# Minibinder designs against a PIN domain-containing protein

The target is a PIN domain-containing protein from Streptomycetaceae.

Target sequence: MSGGYILDHTAVRALALGRPYMVARVIRSAQTAVPLYVPAVPFAQGLTESVLGEVYERLQDALAAPCFVFRALGEATCWSVAQIAHERATDIATAHAAHLALSTGLPVLTQQPDAYKRVDARIDTEQID

Starting binder, 69 residues: FFAAKQLSDEEKREVAQALFDLNGLPPGKTAEEVKAEYQNDPGKRAEYEAQFAGLSDDAQEVIYSYLRQ

No binding was measured for anything on this page: the structures and the effects of mutations are all computed predictions.

## 1. E14Y and L19Y

Both mutations were in binder helix 2. In the template, the starting binder, E14 lay against target P20, and L19 sat against target A24 and I27. The pair is predicted to be strongly deleterious, so the template stayed as it was. The variant had no dependable modelled pose, so its new contacts can't be read. One possible reason is that tyrosine was too large and too polar for the space L19 had filled beside A24 and I27.

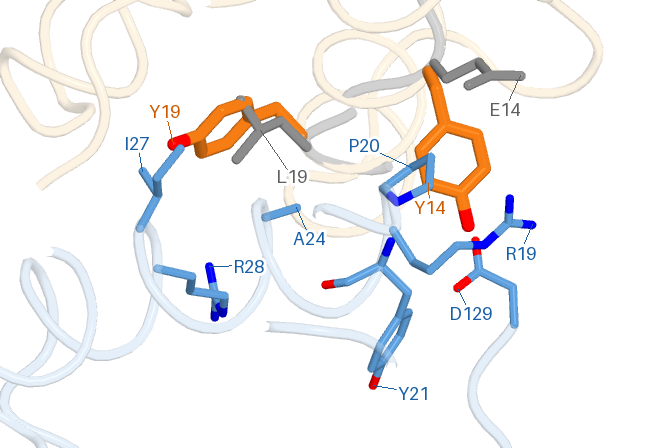
Binder mutations E14Y and L19Y, laid onto the earlier design's pose, with old side chains in gray, new ones in orange and target residues, including P20, A24 and I27, in blue. In every panel, a dashed line is a polar contact in that particular model; the description keeps to bonds found in a majority of the models.

## 2. L22E and A59L

L22, in helix 2, touched target Y21, A24 and R25. A59, in helix 5, made only slight contact with target I27. Together, L22E and A59L are predicted to be strongly deleterious, and the template was kept. The model did not settle on a reliable placement for either new side chain. Glutamate probably suited Y21 and A24 poorly because it put a charge where a nonpolar side chain had been, although A59L may also have contributed.

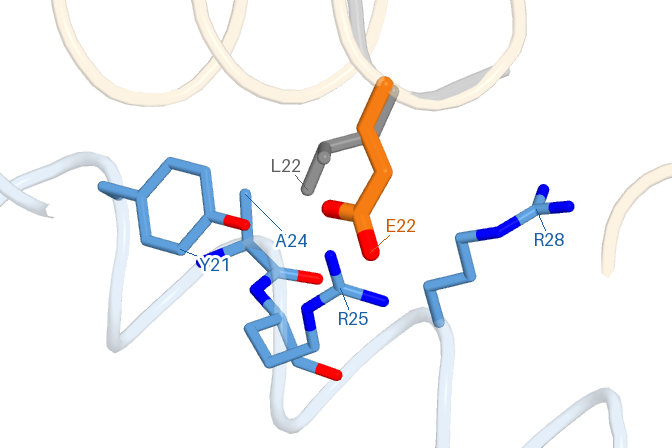
Binder mutation L22E, laid onto the earlier design's pose, beside target Y21, A24, R25 and R28.

## 3. L19S, L22Q and L55A

This design shortened or polarized three leucines. L19 lay against target A24 and I27, L22 against Y21, A24 and R25, and the loop residue L55 lightly against Q31. The prediction was strongly deleterious, and the template did not change. No trustworthy contacts were available for the variant. The likely cause is a loss of nonpolar surface, but the three mutations can't be separated.

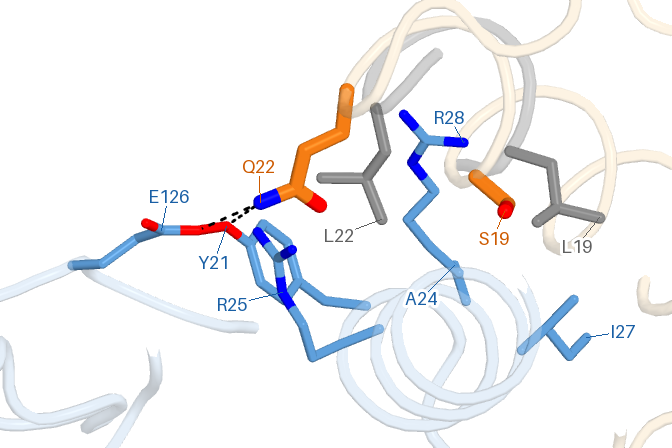
Binder mutations L22Q and L19S near target Y21, A24, R25 and I27.

## 4. L22D, G54A and S56H

L22D was combined with two loop mutations. The backbones of G54 and S56 each hydrogen-bonded to target Q31, and S56 also rested against it. The set is predicted to be deleterious, so the template carried over unchanged. Its interface could not be modelled with confidence. As with L22E, an acid replaced a nonpolar side chain beside Y21 and A24, which may have cost contact, but the loop mutations could equally have played a part.

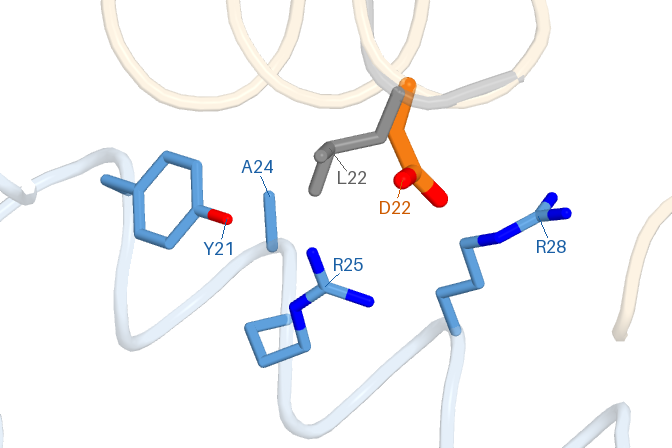
Binder mutation L22D, laid onto the earlier design's pose, beside target Y21, A24, R25 and R28.

## 5. F2W and L22F

F2, in helix 1, only grazed target D61, while L22 kept its contacts with Y21, A24 and R25. F2W and L22F together are predicted to be deleterious, and the template was retained. The new contacts are uncertain. Both replacements were nonpolar, so lost greasiness is not an obvious explanation; the larger, rigid rings may have fitted poorly.

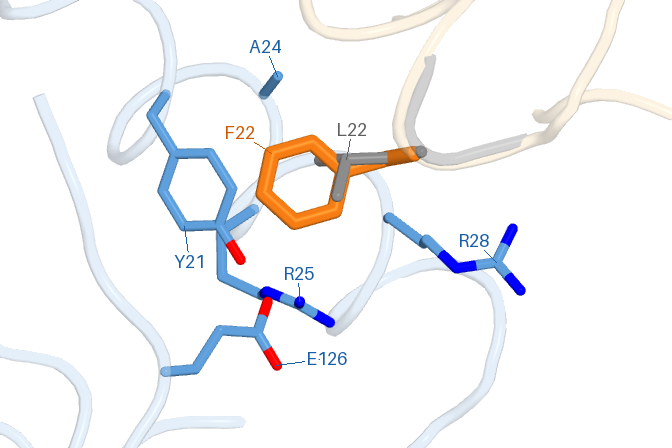
Binder mutation L22F, laid onto the earlier design's pose, beside target Y21, A24, R25 and R28.

## 6. S56N and D58H

S56 used its backbone to hydrogen-bond to target Q31 and also lay against that residue. D58, at helix 5, touched target I27. This pair is predicted to be neutral, and the template was not replaced. N56 kept both interactions with Q31 and added a side-chain hydrogen bond to the backbone of I27, while H58 still touched I27. Elsewhere, F1 reached I27, and F2 reached L15 and V23. The contacts don't explain why these additions brought no predicted gain.

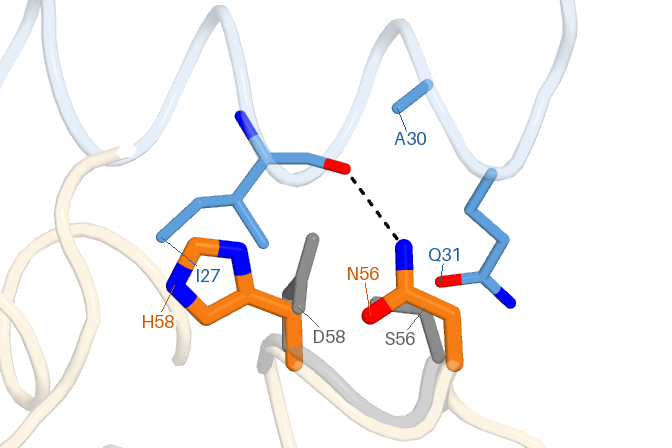
Binder mutations S56N and D58H near target I27, A30 and Q31.

## 7. L22M and Y64R

L22M kept a nonpolar side chain facing target Y21, A24 and R25. Y64, in helix 5, had no steady target contact. The combination is predicted to be neutral, so the earlier template stayed in use. M22 held all three of L22's contacts and added R28, while V15 gained A24. R64 still had no steady contact. Methionine's flexible, nonpolar side chain probably suited the same surface.

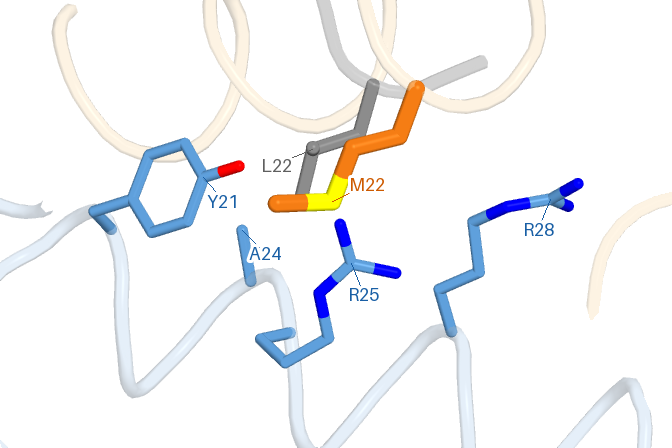
Binder mutation L22M beside target Y21, A24, R25 and R28.

## 8. L19F, L22F and D58S

Here two helix 2 leucines became phenylalanine: L19, against target A24 and I27, and L22, against Y21, A24 and R25. D58S altered the residue touching I27. The set is predicted to be deleterious, and none of it was carried forward. The modelled pose was too uncertain to interpret. Crowding by two aromatic rings is plausible, but D58S may also have mattered.

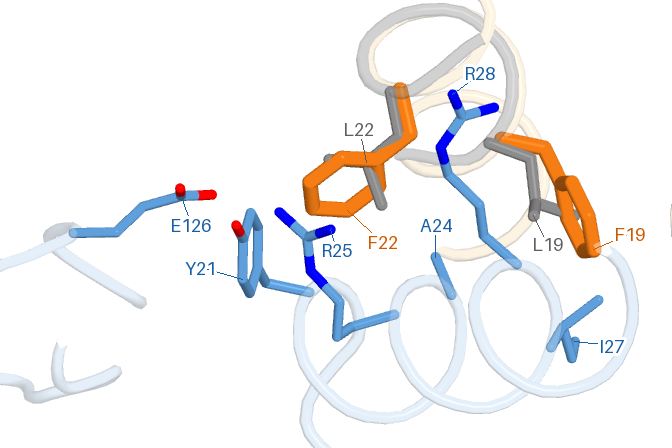
Binder mutations L22F and L19F, laid onto the earlier design's pose, near target Y21, A24, R25 and I27.

## 9. L22M and N23T

L22M was paired with a change at its helix 2 neighbor, N23, which hydrogen-bonded to target R28. This pair is predicted to be strongly beneficial, and the design became the new template. M22 touched Y21, A24, R25 and R28, while T23 replaced the hydrogen bond with direct contact against R28. F2 gained V23, V15 gained A24 and L19 gained R28. Since L22M was predicted neutral alongside Y64R, N23T may have supplied much of the gain, but it was not tested alone.

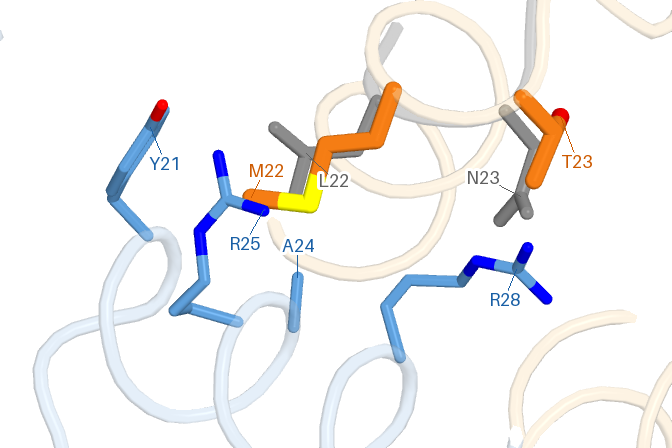
Binder mutations L22M and N23T beside target Y21, A24, R25 and R28.

## 10. F1Y and E14D

The loop residue F1 sat against target V26 and A62, and E14 against P20. F1Y and E14D are together predicted to be deleterious, leaving the template as it was. Y1 shifted to A65, losing both earlier partners, while D14 still touched P20. Tyrosine's added polar group may have been less at home than phenylalanine beside V26 and A62.

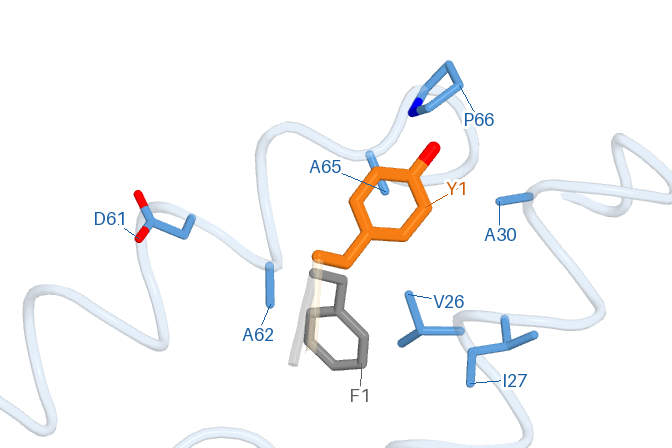
Binder mutation F1Y near target V26, A62 and A65.

## 11. V15T, M22N and A59G

V15, in helix 2, lay against target P20, V23 and A24. M22 covered Y21, A24, R25 and R28, and A59 slightly touched I27. The three mutations are predicted to be strongly deleterious, and the template remained in place. No firm contacts could be assigned to the variant. Replacing methionine with a short, polar asparagine probably cost nonpolar contact, though the other two mutations can't be cleared.

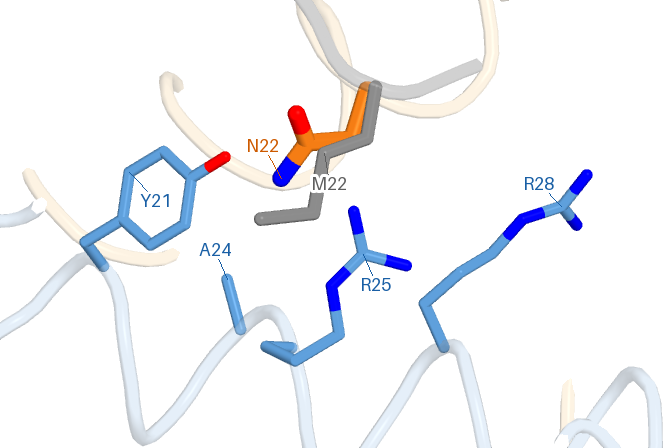
Binder mutation M22N beside target Y21, A24, R25 and R28.

## 12. A18Y and L19V

A18, in helix 2, only lightly met target Y21 and A24. L19 touched A24, I27 and R28. A18Y with L19V is predicted to be beneficial, and the pair entered the template. Y18 now contacted P20, Y21, A24 and D129, whereas V19 kept only A24. V62 also gained contact with I27. The large aromatic side chain at 18 probably outweighed the smaller one at 19.

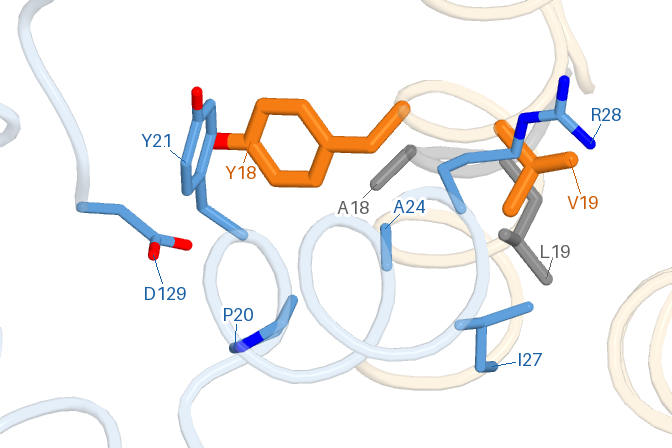
Binder mutations A18Y and L19V near target P20, Y21, A24, I27 and D129.

## 13. Q6L, V15T and V19L

Q6, in helix 1, had no steady target contact. V15 lay against target P20 and V23, and V19 against A24. This set is predicted to be beneficial, and it became the template. T15 touched V23 and A24, while L19 recovered I27 and R28 alongside A24. L6 still had no steady contact, and V62 lost I27. The larger nonpolar leucine at 19 is a likely contributor, but the gain can't be assigned to it alone.

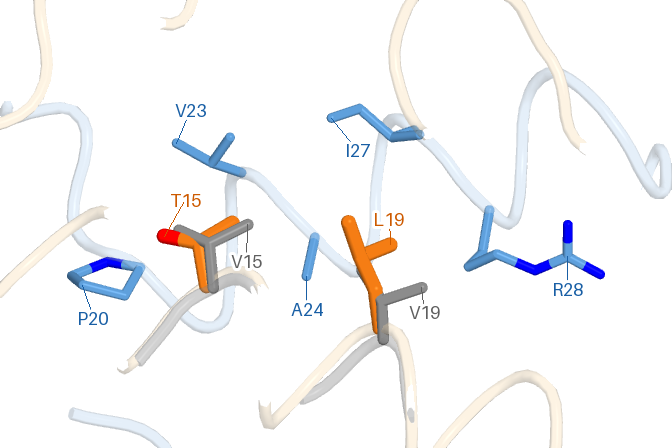
Binder mutations V15T and V19L near target P20, V23, A24, I27 and R28.

## 14. E11F and T23W

E11, in helix 2, formed a salt bridge with target R19 and touched P20. T23 lay against R28. Together, E11F and T23W are predicted to be strongly deleterious, so the template was unaltered. The variant's contacts were not reliably modelled. Phenylalanine can't form a salt bridge, so losing the charge partner of R19 is a plausible cause, with the bulky W23 another.

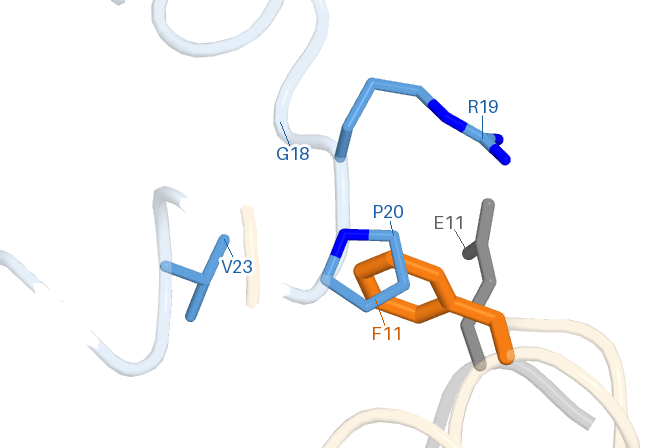
Binder mutation E11F, laid onto the earlier design's pose, near target G18, R19, P20 and V23.

## 15. F1W and M22E

F1 touched target A62, and M22 spanned Y21, A24, R25 and R28. F1W with M22E is predicted to be strongly deleterious, and the template was kept. W1 actually made more contacts, with V26, D61 and A62. E22 formed a salt bridge with R25 and touched R28, but lost Y21 and A24. The new charge pairing probably did not make up for the lost nonpolar contact.

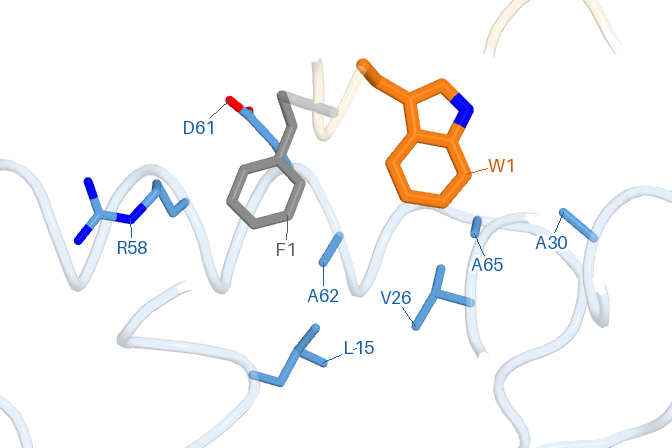
Binder mutation F1W near target V26, D61 and A62.

## 16. L55T and D58W

L55 made light contact with target R28 and Q31, while D58 touched I27. The two mutations are predicted to be deleterious and were not carried forward. T55 kept only a faint contact with Q31, and W58 still touched I27. Less nonpolar surface at 55 may have contributed, but these small changes don't fully explain the result.

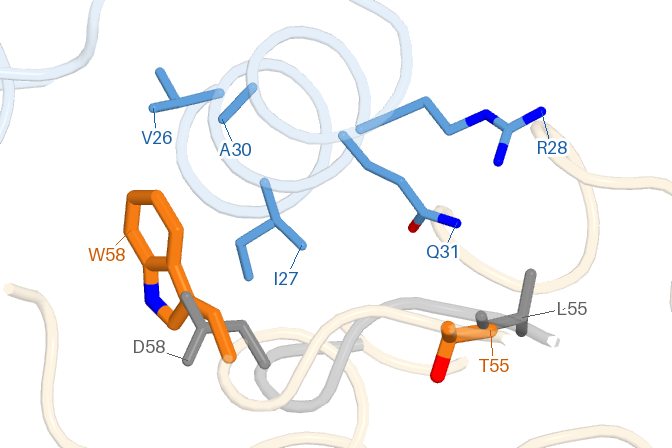
Binder mutations D58W and L55T near target I27, R28 and Q31.

## 17. E11M, M22Q and S56H

This design changed E11, the salt-bridge partner of target R19; M22, which touched Y21, A24, R25 and R28; and S56, bound to Q31 through its backbone. The set is predicted to be strongly deleterious, and the template persisted. Its new contacts could not be determined. Losing the charge at 11 and nonpolar character at 22 may both have hurt, but their shares are unknown.

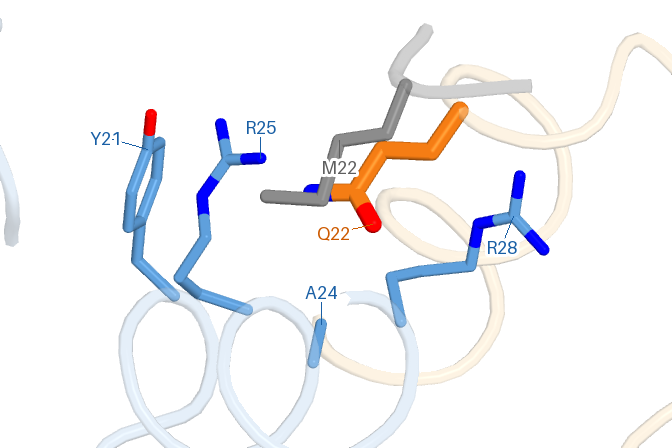
Binder mutation M22Q beside target Y21, A24, R25 and R28.

## 18. F2M and P26V

F2 touched target V23, V26 and A62, while the loop residue P26 had no steady target contact. F2M and P26V are together predicted to be beneficial, and both joined the template. M2 moved to D61, and V26 of the binder remained without steady contact. Around them, F1 gained V23, A3 gained R58 and L7 gained V23. The smaller, more flexible methionine may have let its neighbors approach the target.

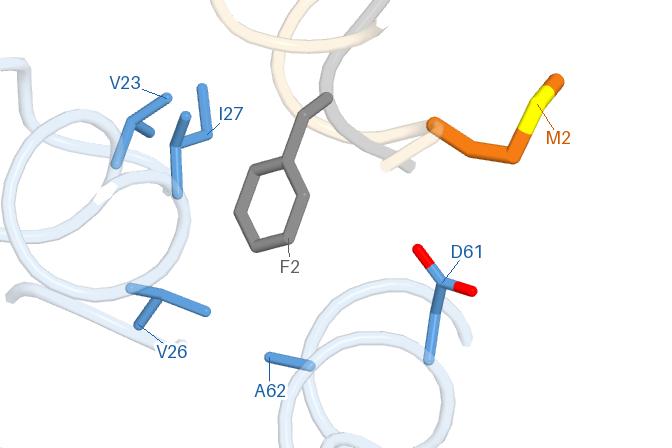
Binder mutation F2M near target V23, V26, D61 and A62.

## 19. L55E and S56T

L55 lightly touched target R28 and Q31, and S56 held Q31 through a backbone hydrogen bond and direct contact. L55E and S56T are predicted to be deleterious as a pair, so the template stood. E55 gained a hydrogen bond to Q31, but T56 kept only direct contact with it. A3 lost R58, L7 lost V23 and L19 lost R28. These scattered losses probably outweighed one new polar interaction.

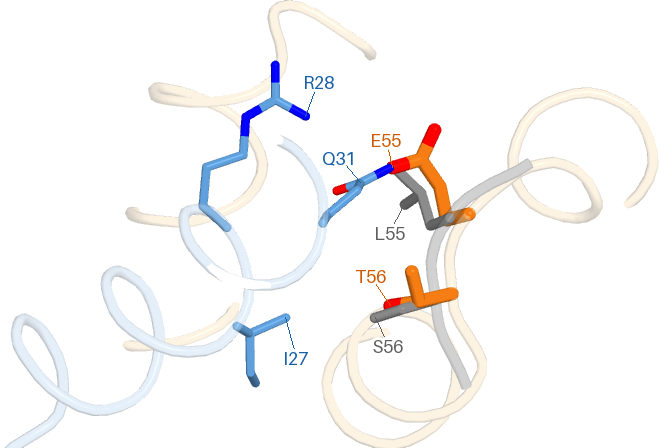
Binder mutations S56T and L55E near target I27, R28 and Q31.

## Final design

The best design was the template formed by F2M and P26V. Relative to the start, it carried F2M, Q6L, V15T, A18Y, L22M, N23T and P26V, which together are predicted to be strongly beneficial.

Final binder sequence: FMAAKLLSDEEKRETAQYLFDMTGLVPGKTAEEVKAEYQNDPGKRAEYEAQFAGLSDDAQEVIYSYLRQ

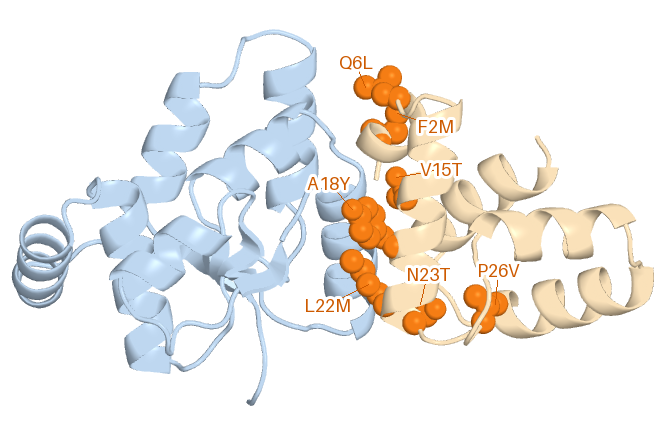
The whole final complex, with the target in pale blue, the binder in pale orange and the side chains that differ from the start as orange spheres.

## What this target favors in a binder

The predictions favor a largely nonpolar helix 2 face against the target's P20 to R28 stretch. Position 22 gives the most consistent lesson: methionine did well beside Y21, A24, R25 and R28, while every design with an acid, an amide or phenylalanine there was predicted to be worse. Those mutations always came with others, so the size of each effect is uncertain. At 19, leucine is favored; valine was tolerated alongside A18Y, but serine, tyrosine and phenylalanine appeared only in deleterious sets.

An aromatic tyrosine at 18 and a small threonine at 23 both fit the favored pattern. Threonine at 15 was compatible with improvement, despite also appearing in one poor combination. Glutamate at 11 is worth keeping as the charge partner of target R19, since both sets that removed it were predicted to be strongly deleterious.

At the edge of the interface, phenylalanine at 1 and methionine at 2 are favored. The loop near target Q31 is best left with G54, L55 and S56: asparagine at 56 was neutral, while histidine and threonine there came in deleterious sets. At 58, aspartate is a safe choice and histidine was neutral with S56N. The main things to avoid are charged or short polar residues at 22, bulky rings at 19 or 22, and loss of the acid at 11. Changes at 6 and 26 accompanied gains without steady target contact, so their own value remains unclear.